Engineer: The surface in question is an acidic patch of helices and loops on the head-tail connector protein from Fructilactobacillus, covered by an antibody Fv.

The target is: MFNYQLDNDETLEEFKNFMNILSDNDDSICRMCLKAAESYVQNAIGFELPSFYAKGSDAYDLYKQAVFAFAGTNFTNRIAYADSAQYESNLTGKSYIGSLRGMYLIELENAEKAGDKG

The starting design is: VH: EVQLVESGGGLVQPGGSLRLSCAASGFTVSDYFMHWVRQSPGKGLEWVARINLGMGRIRYADSVKGRFTISADTSKNTAYLQMNSLRAEDTAIYYCSRVHSYDYTEMDYWGQGTLVTVSS VL: DIQMTQSPILLSASVGDRVTITCRASQDISNNLAWYQQRTNGSPRLLIYSASYLASGVPSRFSGSRSGTDFTLTISSLQPEDIADYYCQQSYEAPRTFGAGTKVEIK

Structure prediction before any mutation:
């Protein structure tokens, strides 16, 4: 169902740098947090146009930032005492989702026009 | 213009050492994951090591751990591979390449390669 | 480590033919697959990244696709300059691993 764009070697290291994680001991947990956050963000935006989330797309950098924000919250809460509804309280991540939804609707309409003409 | 130029290859006896250099131009090495990949007739293309100096992230293939050391020097814009305790199976053409994490271009530029021959 | 099984090892075709090279990953790697071209005495050149995206400067006769763990490189109309070795490579996890290669030649 989900096409995980950020579950790869260099992105894992980038996320660890974002979180200031120095060792490899938590790599599987980091990947799990990234996958969960990708699922959350894609569910919040849409699945009709998988290329929207792909490397090299116009939305990719913002999409990655949204995923890192939510994955970071999930990783921190697993280690520290925190509310289980942390995704909904992440104001930075929610702002990114809002911007991404706007971009997605435009890209989805463009894709439908191309399909109608094709 | 992006260029990568490897140097330092040669003939060496088993147990010997070599230091390979990868001189970069057109980009800053510390902003990239710099990779070493080797190619031999027996094993084809084999990944060896990577470094992102800016993040301090290093990883090695199991076959070279403890024998090879990857590093980079920002003042010379150059990546290095120090190869110690060389074995016959390390004989290969060694390439350097780069990967930019947010750009997602895979290994978009490769050097010309430098030949390492390990023989008695 | 993730094994990349590439086929065929050798592909003989005529100029203008449609040719297809396949690569199978030993586990799910999502779209973390690149294709490289290597001409005789040359270095690898990136053709396709993220399974299906054309690298800058690569002719549009090259394309890539994915079905599960099966990946395909297609040359829609083989040209003489396409004589080369072709390699797939996964970037899902370290160590990065390559297929054994496919030699493409003219009949």
């Amino acid at each position: 169902m989900f096409n995980y764009q950020l579950d790869n070697d260099e992105t894992l290291e980038e996320f660890k740098n974002f979180m200031n994680i120095l060792s490899d001991n938590d790599d599987s947990i980091c990947r799990m947090c990234l996958k969960a956050a990708e699922s959350y963000v894609q569910n919040a935006i849409g699945f009709e146009l998988p290329s929207f989330y792909a490397k090299g797309s116009d939305a990719y950098d913002l999409y990655k930032q949204a995923v890192f924000a939510f994955a970071g919250t999930n990783f921190t809460n697993r280690i520290a005492y925190a509310d289980s509804a942390q995704y909904e309280s992440n104001l930075t991540g929610k702002s990114y989702i809002g911007s991404l939804r706007g971009m997605y609707l435009i890209e989805l309409e463009n894709a439908e026009k191309a399909g109608d003409k094709g | 213009e992006v260029q990568l130029v490897e140097s330092g290859g040669g003939l060496v006896q088993p147990g010997g050492s070599l230091r390979l250099s990868c001189a970069a131009s057109g980009f800053t090495v510390s902003d990239y994951f710099m990779h070493w990949v080797r190619q031999s007739p027996g094993k084809g293309l084999e990944w060896v090591a990577r470094i992102n100096l800016g993040m301090g992230r290093i990883r090695y293939a199991d076959s070279v751990k403890g024998r090879f050391t990857i590093s980079a020097d920002t003042s010379k814009n150059t990546a290095y591979l120090q190869m110690n305790s060389l074995r016959a199976e390390d004989t290969a053409i060694y390439y350097c390449s780069r990967v930019h994490s947010y750009d997602y271009t895979e290994m978009d530029y490769w050097g010309q390669g430098t030949l390492v021959t390990v023989s008695s | 480590d993730i094994q990349m099984t590439q086929s065929p090892i050798l592909l003989s075709a005529s100029v203008g033919d449609r040719v297809t090279i396949t690569c199978r990953a030993s586990q799910d790697i999502s779209n973390n697959l690149a294709w490289y071209q290597q001409r005789t005495n040359g270095s690898p050149r990136l053709l396709i990244y993220s399974a299906s995206y054309l690298a800058s400067g690569v002719p549009s006769r090259f394309s890539g696709s994915r079905s599960g763990t099966d990946f395909t490189l297609t040359i829609s109309s083989l040209q003489p300059e396409d004589i080369a070795d072709y390699y797939c490579q996964q970037s899902y996890e370290a160590p990065r691993t390559f297929g054994a290669g496919t030699k493409v030649e003219i009949k």

What am I looking at?

Analyst: The antibody's heavy chain (HC) and light chain (LC) sit over target D9, E10, E13 and E14 in a helix, plus nearby loop residues such as D7, N8 and K55. Numbering is sequential along each chain. Every structure and effect here comes from a computed assessment of the interface, not from measurement. Each variant is compared with the working design, the best so far.

Engineer: Does HC F33Y reduce affinity for the target?

Analyst: Yes, predicted affinity falls sharply. In CDR-H1, F33 rests against target E10 and E13. Tyrosine adds only a hydroxyl, yet the variant has no reliable bound arrangement. There may be no room for that group, so phenylalanine stays.

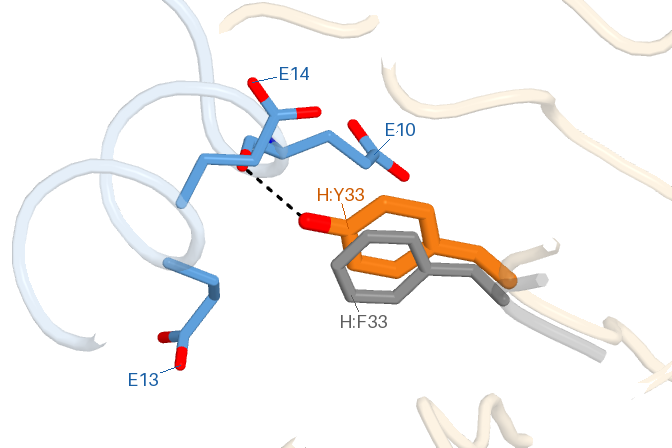
HC F33Y near target E10, E13 and E14, with the old side chain gray, the new one orange and target residues blue. In every panel, a dashed line is a polar contact in that particular model; the text goes by what most predictions agree on, which may be fewer bonds.

Engineer: Would LC Y53G disrupt binding?

Analyst: No, predicted binding looks undisturbed. This CDR-L2 tyrosine lies against target A54, while glycine makes no lasting contact. The ring apparently contributes little, but removing it gains nothing, and the working design stands.

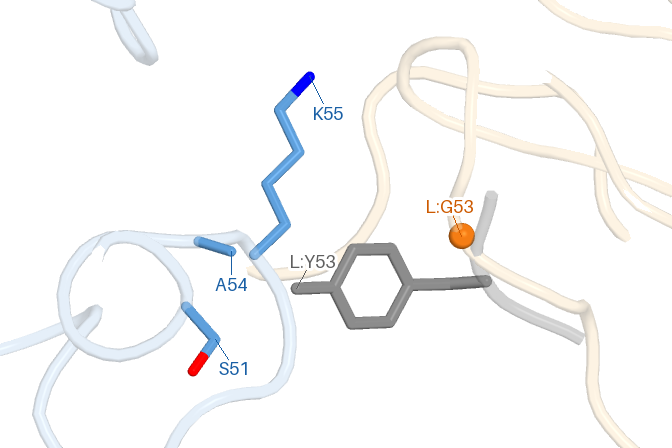
LC Y53G beside target S51, A54 and K55.

Engineer: Tell me whether HC R57I raises, lowers or preserves binding.

Analyst: It lowers predicted binding. R57, in CDR-H2, forms a salt bridge with target E13, hydrogen-bonds to the I21 backbone and lies along K16 despite their like charges. Isoleucine can make neither polar interaction, which probably explains the loss, though its placement is uncertain. Arginine stays.

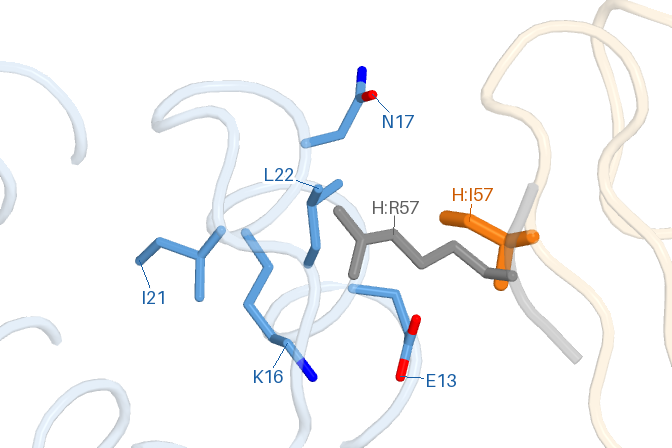
HC R57I with target E13, K16, N17 and I21.

Engineer: Does HC S101T weaken affinity?

Analyst: No, it raises predicted affinity. The CDR-H3 serine hydrogen-bonds to target E14. Threonine keeps that bond and also presses against E10, so its extra methyl plausibly fills a small gap. T101 joins the working design.

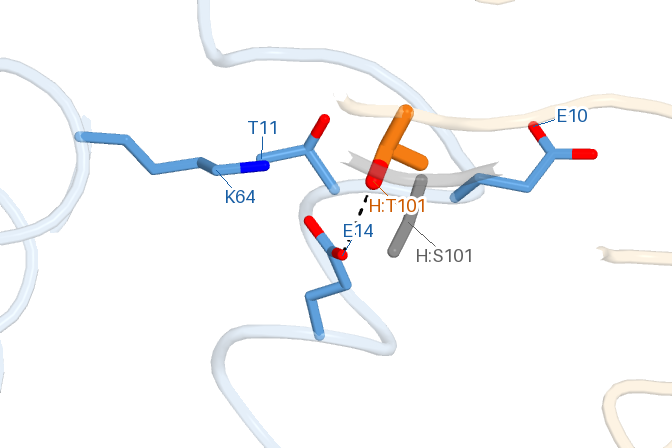
HC S101T among target E10, T11, E14 and K64.

Engineer: Would HC R57T disrupt binding?

Analyst: Yes, severely, in the prediction. Here the CDR-H2 arginine lies across target E13, K16 and N17, still bonded to E13 and the I21 backbone. Threonine yields no trustworthy complex and is dropped. With both a greasy and a polar replacement losing, length and positive charge seem to be what count.

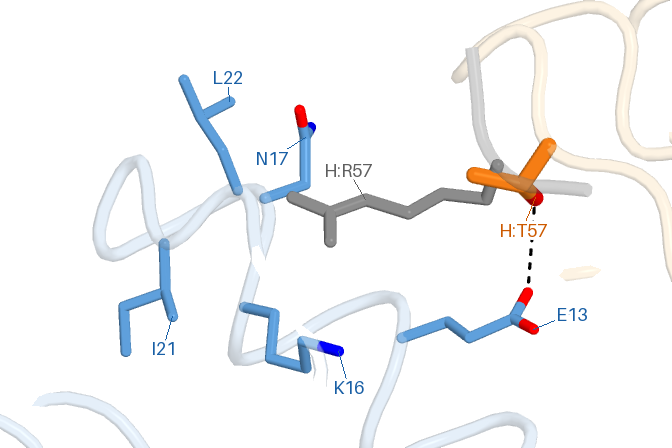
HC R57T with target E13, K16, N17 and I21.

Engineer: Does LC R96T raise, lower or preserve binding?

Analyst: It greatly lowers predicted binding. From CDR-L3, R96 forms a salt bridge with target E10. The threonine variant cannot be placed with confidence. A short, neutral side chain probably leaves that carboxylate short of a partner, so R96 remains.

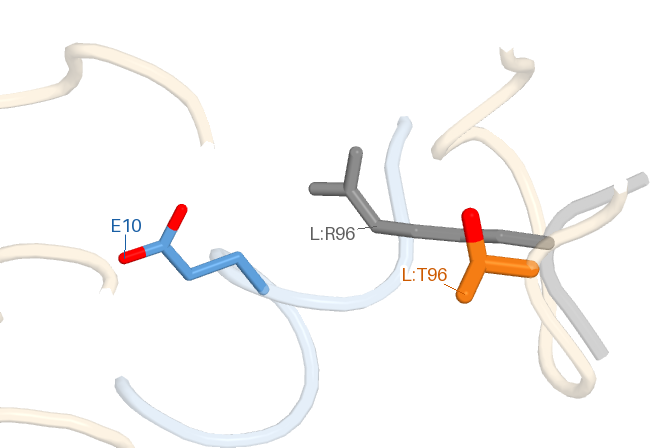
LC R96T and target E10.

Engineer: Does HC V99N reduce affinity?

Analyst: Yes, the predicted drop is large. V99, at the base of CDR-H3, sits against target E10, and asparagine leaves the binding geometry unresolved. An amide might seem to suit a glutamate, but valine's compact nonpolar shape may matter more for seating E10 or supporting the loop. Valine stays.

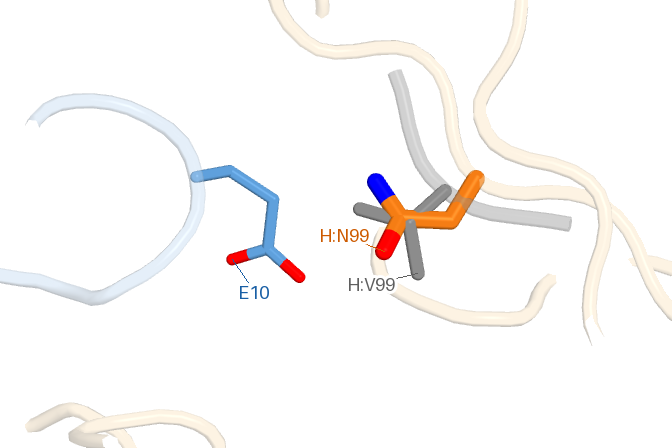
HC V99N and target E10.

Engineer: Would LC N32F disrupt binding?

Analyst: Yes, modelled binding is badly disrupted. This CDR-L1 asparagine hydrogen-bonds to the backbone of target D7 and nestles against N8. Phenylalanine cannot make that bond and may crowd the target loop, although no dependable structure shows it. N32 is retained.

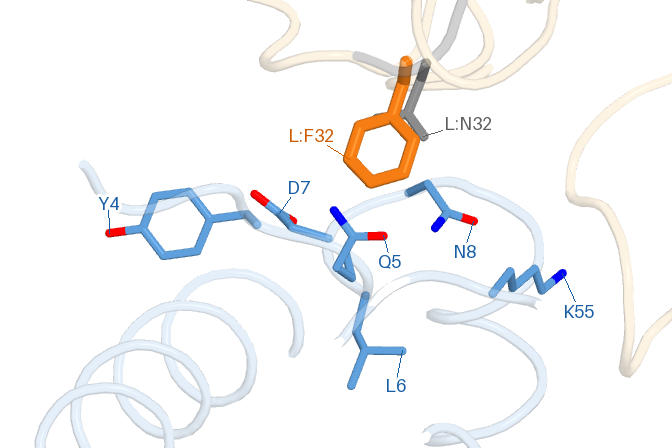
LC N32F by target D7, N8 and K55.

Engineer: Say whether HC R59Y raises, lowers or preserves binding.

Analyst: It lowers predicted binding by a wide margin. R59, in CDR-H2, makes salt bridges with target E13 and D24, while sitting near the like charge of K16. Tyrosine gives no settled binding mode and is set aside. Pairing with two acids evidently outweighs any repulsion from the lysine.

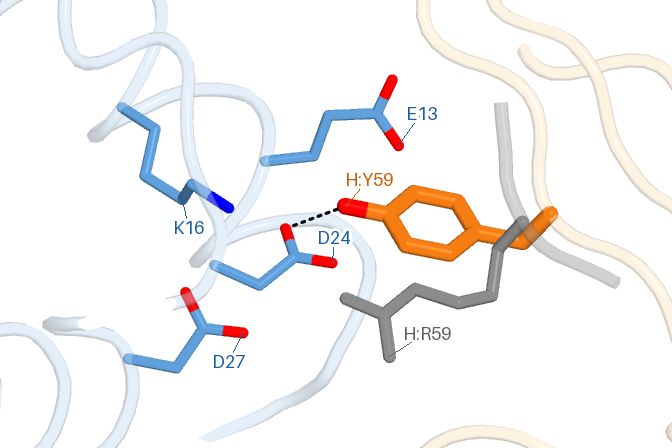
HC R59Y with target E13, K16, D24 and D27.

Engineer: Does HC T105N cost affinity?

Analyst: No, predicted affinity rises. The CDR-H3 threonine leans on target K55. Asparagine keeps that contact and adds a hydrogen bond to target N8, a natural pairing of amides. HC R50 also gains a salt bridge with target E10, so part of the benefit may be indirect. N105 is carried forward.

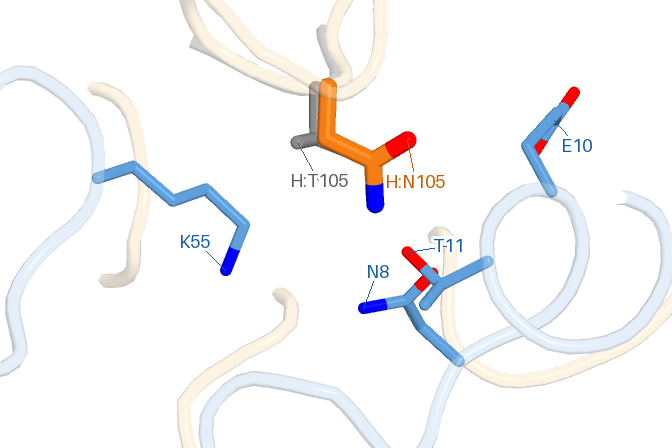
HC T105N among target N8, E10, T11 and K55.

Engineer: Would HC T101W disrupt binding?

Analyst: Yes, predicted binding suffers heavily. In the working design, this CDR-H3 threonine fits against target E10 and E14 and hydrogen-bonds to E14 and K64. Tryptophan keeps all but the K64 bond. Elsewhere, HC R50 loses its packing on target E10, while LC N32 gains packing on target N8. These shifts hardly explain so large a loss, but the site may suit only small residues. T101 stays.

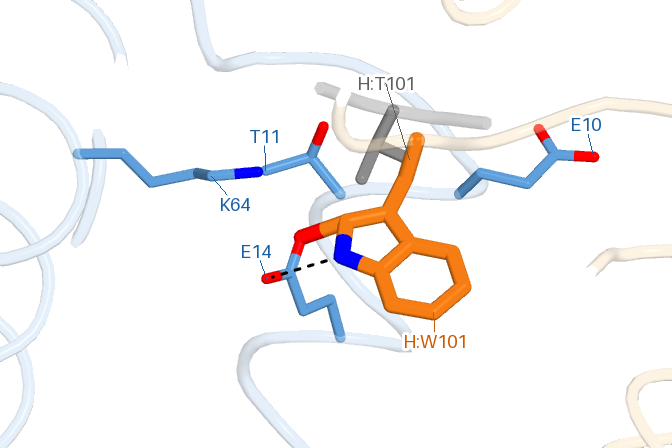
HC T101W among target E10, T11, E14 and K64.

Engineer: Does HC Y102R raise, lower or preserve binding?

Analyst: It raises predicted binding. The CDR-H3 tyrosine lies against target D61 and K64. Arginine instead rests on Y60 and D61, and its backbone hydrogen-bonds to that of target G56. No salt bridge appears, so the gain may come from a better-seated loop, perhaps helped by positive charge near an acidic surface. R102 enters the working design.

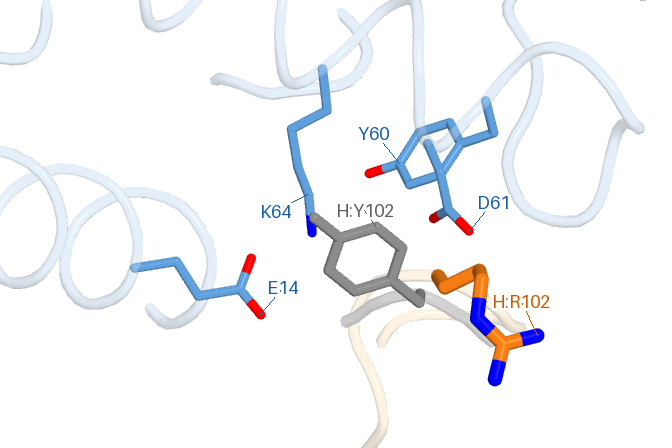
HC Y102R near target E14, Y60, D61 and K64.

Engineer: Does HC N105Y reduce affinity?

Analyst: Yes, it is predicted to reduce it greatly. The CDR-H3 asparagine bonds to target N8 and touches K55. Tyrosine reaches further, contacting N8, T11, K55 and Y60 and hydrogen-bonding to T11, Y60 and K64. However, the N8 hydrogen bond disappears, and HC R50 loses its salt bridge with target E10 while settling against E13. Those lost interactions seem to matter more than the added ones, so N105 stays.

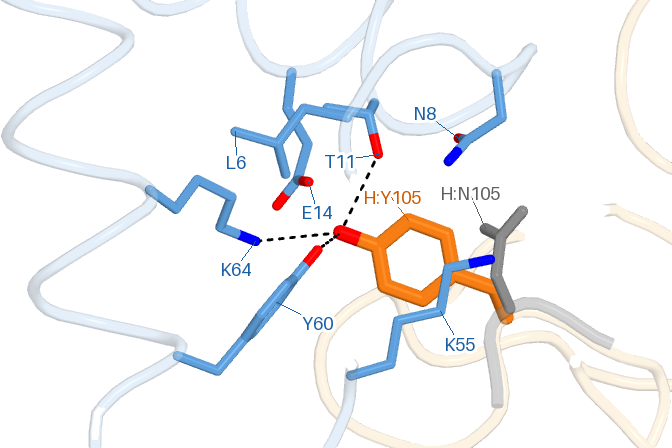
HC N105Y among target N8, T11, K55, Y60 and K64.

Engineer: Would LC S91K disrupt binding?

Analyst: Yes, the prediction shows major disruption. S91, in CDR-L3, forms a backbone-to-backbone hydrogen bond with target D9. Lysine could in principle keep it, but no credible complex emerges. The long side chain probably does not fit where the backbones come so close, whatever the appeal of its charge. Serine remains.

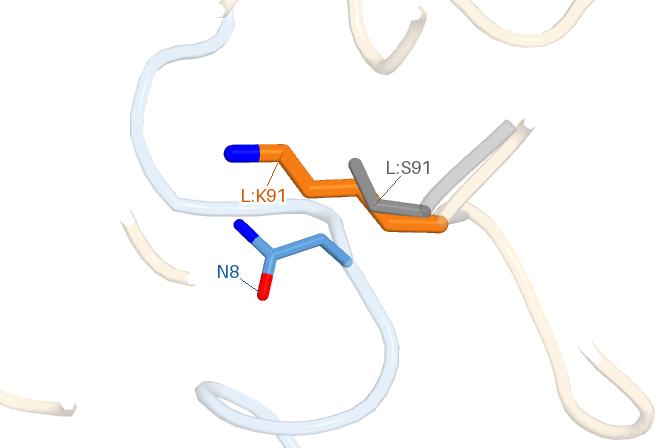
LC S91K next to target N8.

Engineer: Indicate whether LC A94P raises, lowers or preserves binding.

Analyst: It preserves predicted binding. The CDR-L3 alanine only grazes target D9, whereas proline sits against it. The closer contact brings no clear benefit, and the working design keeps alanine.

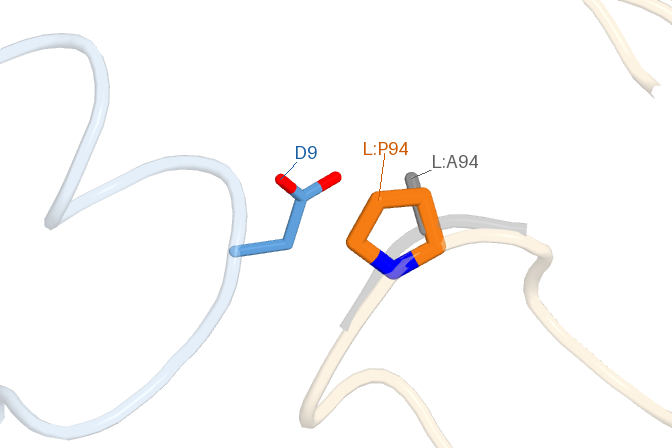
LC A94P beside target D9.

Engineer: Does LC Y92W reduce affinity?

Analyst: No, predicted affinity is about the same. This CDR-L3 tyrosine lies against target D7 and R31, and its backbone hydrogen-bonds to D9 and R31. Tryptophan keeps all of that and adds a hydrogen bond to D7, while HC R50 gains contact with target E13. Either ring seems to serve, so Y92 stays.

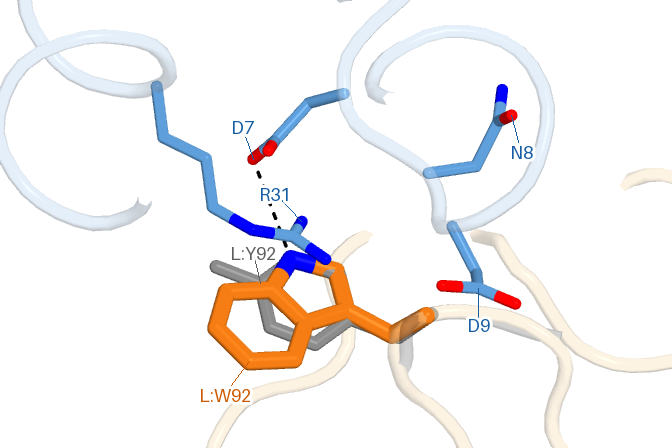
LC Y92W with target D7, N8, D9 and R31.

Engineer: Which design comes out best overall?

Analyst: The one carrying HC S101T, Y102R and T105N, all in CDR-H3. It is predicted to bind far better than the starting design, though confidence in its interface is only moderate.

Its sequence is: VH: EVQLVESGGGLVQPGGSLRLSCAASGFTVSDYFMHWVRQSPGKGLEWVARINLGMGRIRYADSVKGRFTISADTSKNTAYLQMNSLRAEDTAIYYCSRVHTRDYNEMDYWGQGTLVTVSS VL: DIQMTQSPILLSASVGDRVTITCRASQDISNNLAWYQQRTNGSPRLLIYSASYLASGVPSRFSGSRSGTDFTLTISSLQPEDIADYYCQQSYEAPRTFGAGTKVEIK

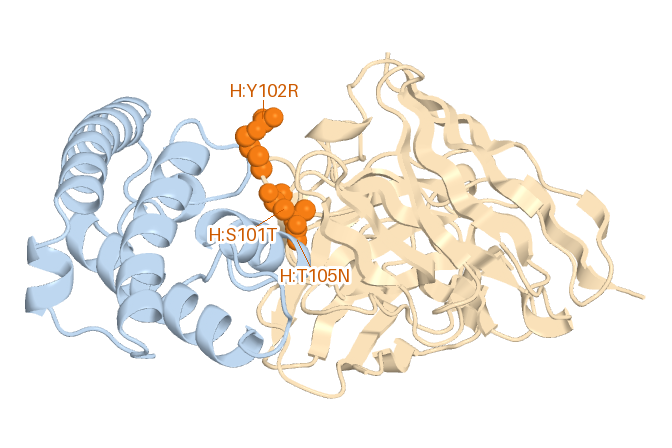
The whole final complex, with the target pale blue, the binder pale orange and side chains that differ from the start as orange spheres.

Engineer: So what does this target want from a binder?

Analyst: The predictions favor arginines that reach its acids: HC R57 to target E13, HC R59 to E13 and D24, and LC R96 to E10. HC R50 also pairs with target D9, E10 and E13, and HC H35 bonds to E10, though neither is varied here. Around E10, the predictions prefer nonpolar HC F33 and V99 to more polar substitutes.

In CDR-H3, they favor threonine at HC 101 against target E10 and E14, arginine at HC 102 against Y60 and D61, and asparagine at HC 105 bonding to N8. Along target D7 to D9, they favor small polar LC N32 and S91, while LC 92 accepts tyrosine or tryptophan. LC 53 and 94 tolerate the changes tried.

They argue against swapping the salt-bridging arginines for neutral residues, and against bulky side chains at HC 101, HC 105, LC 32 or LC 91, even when the bulk brings more contacts or a complementary charge.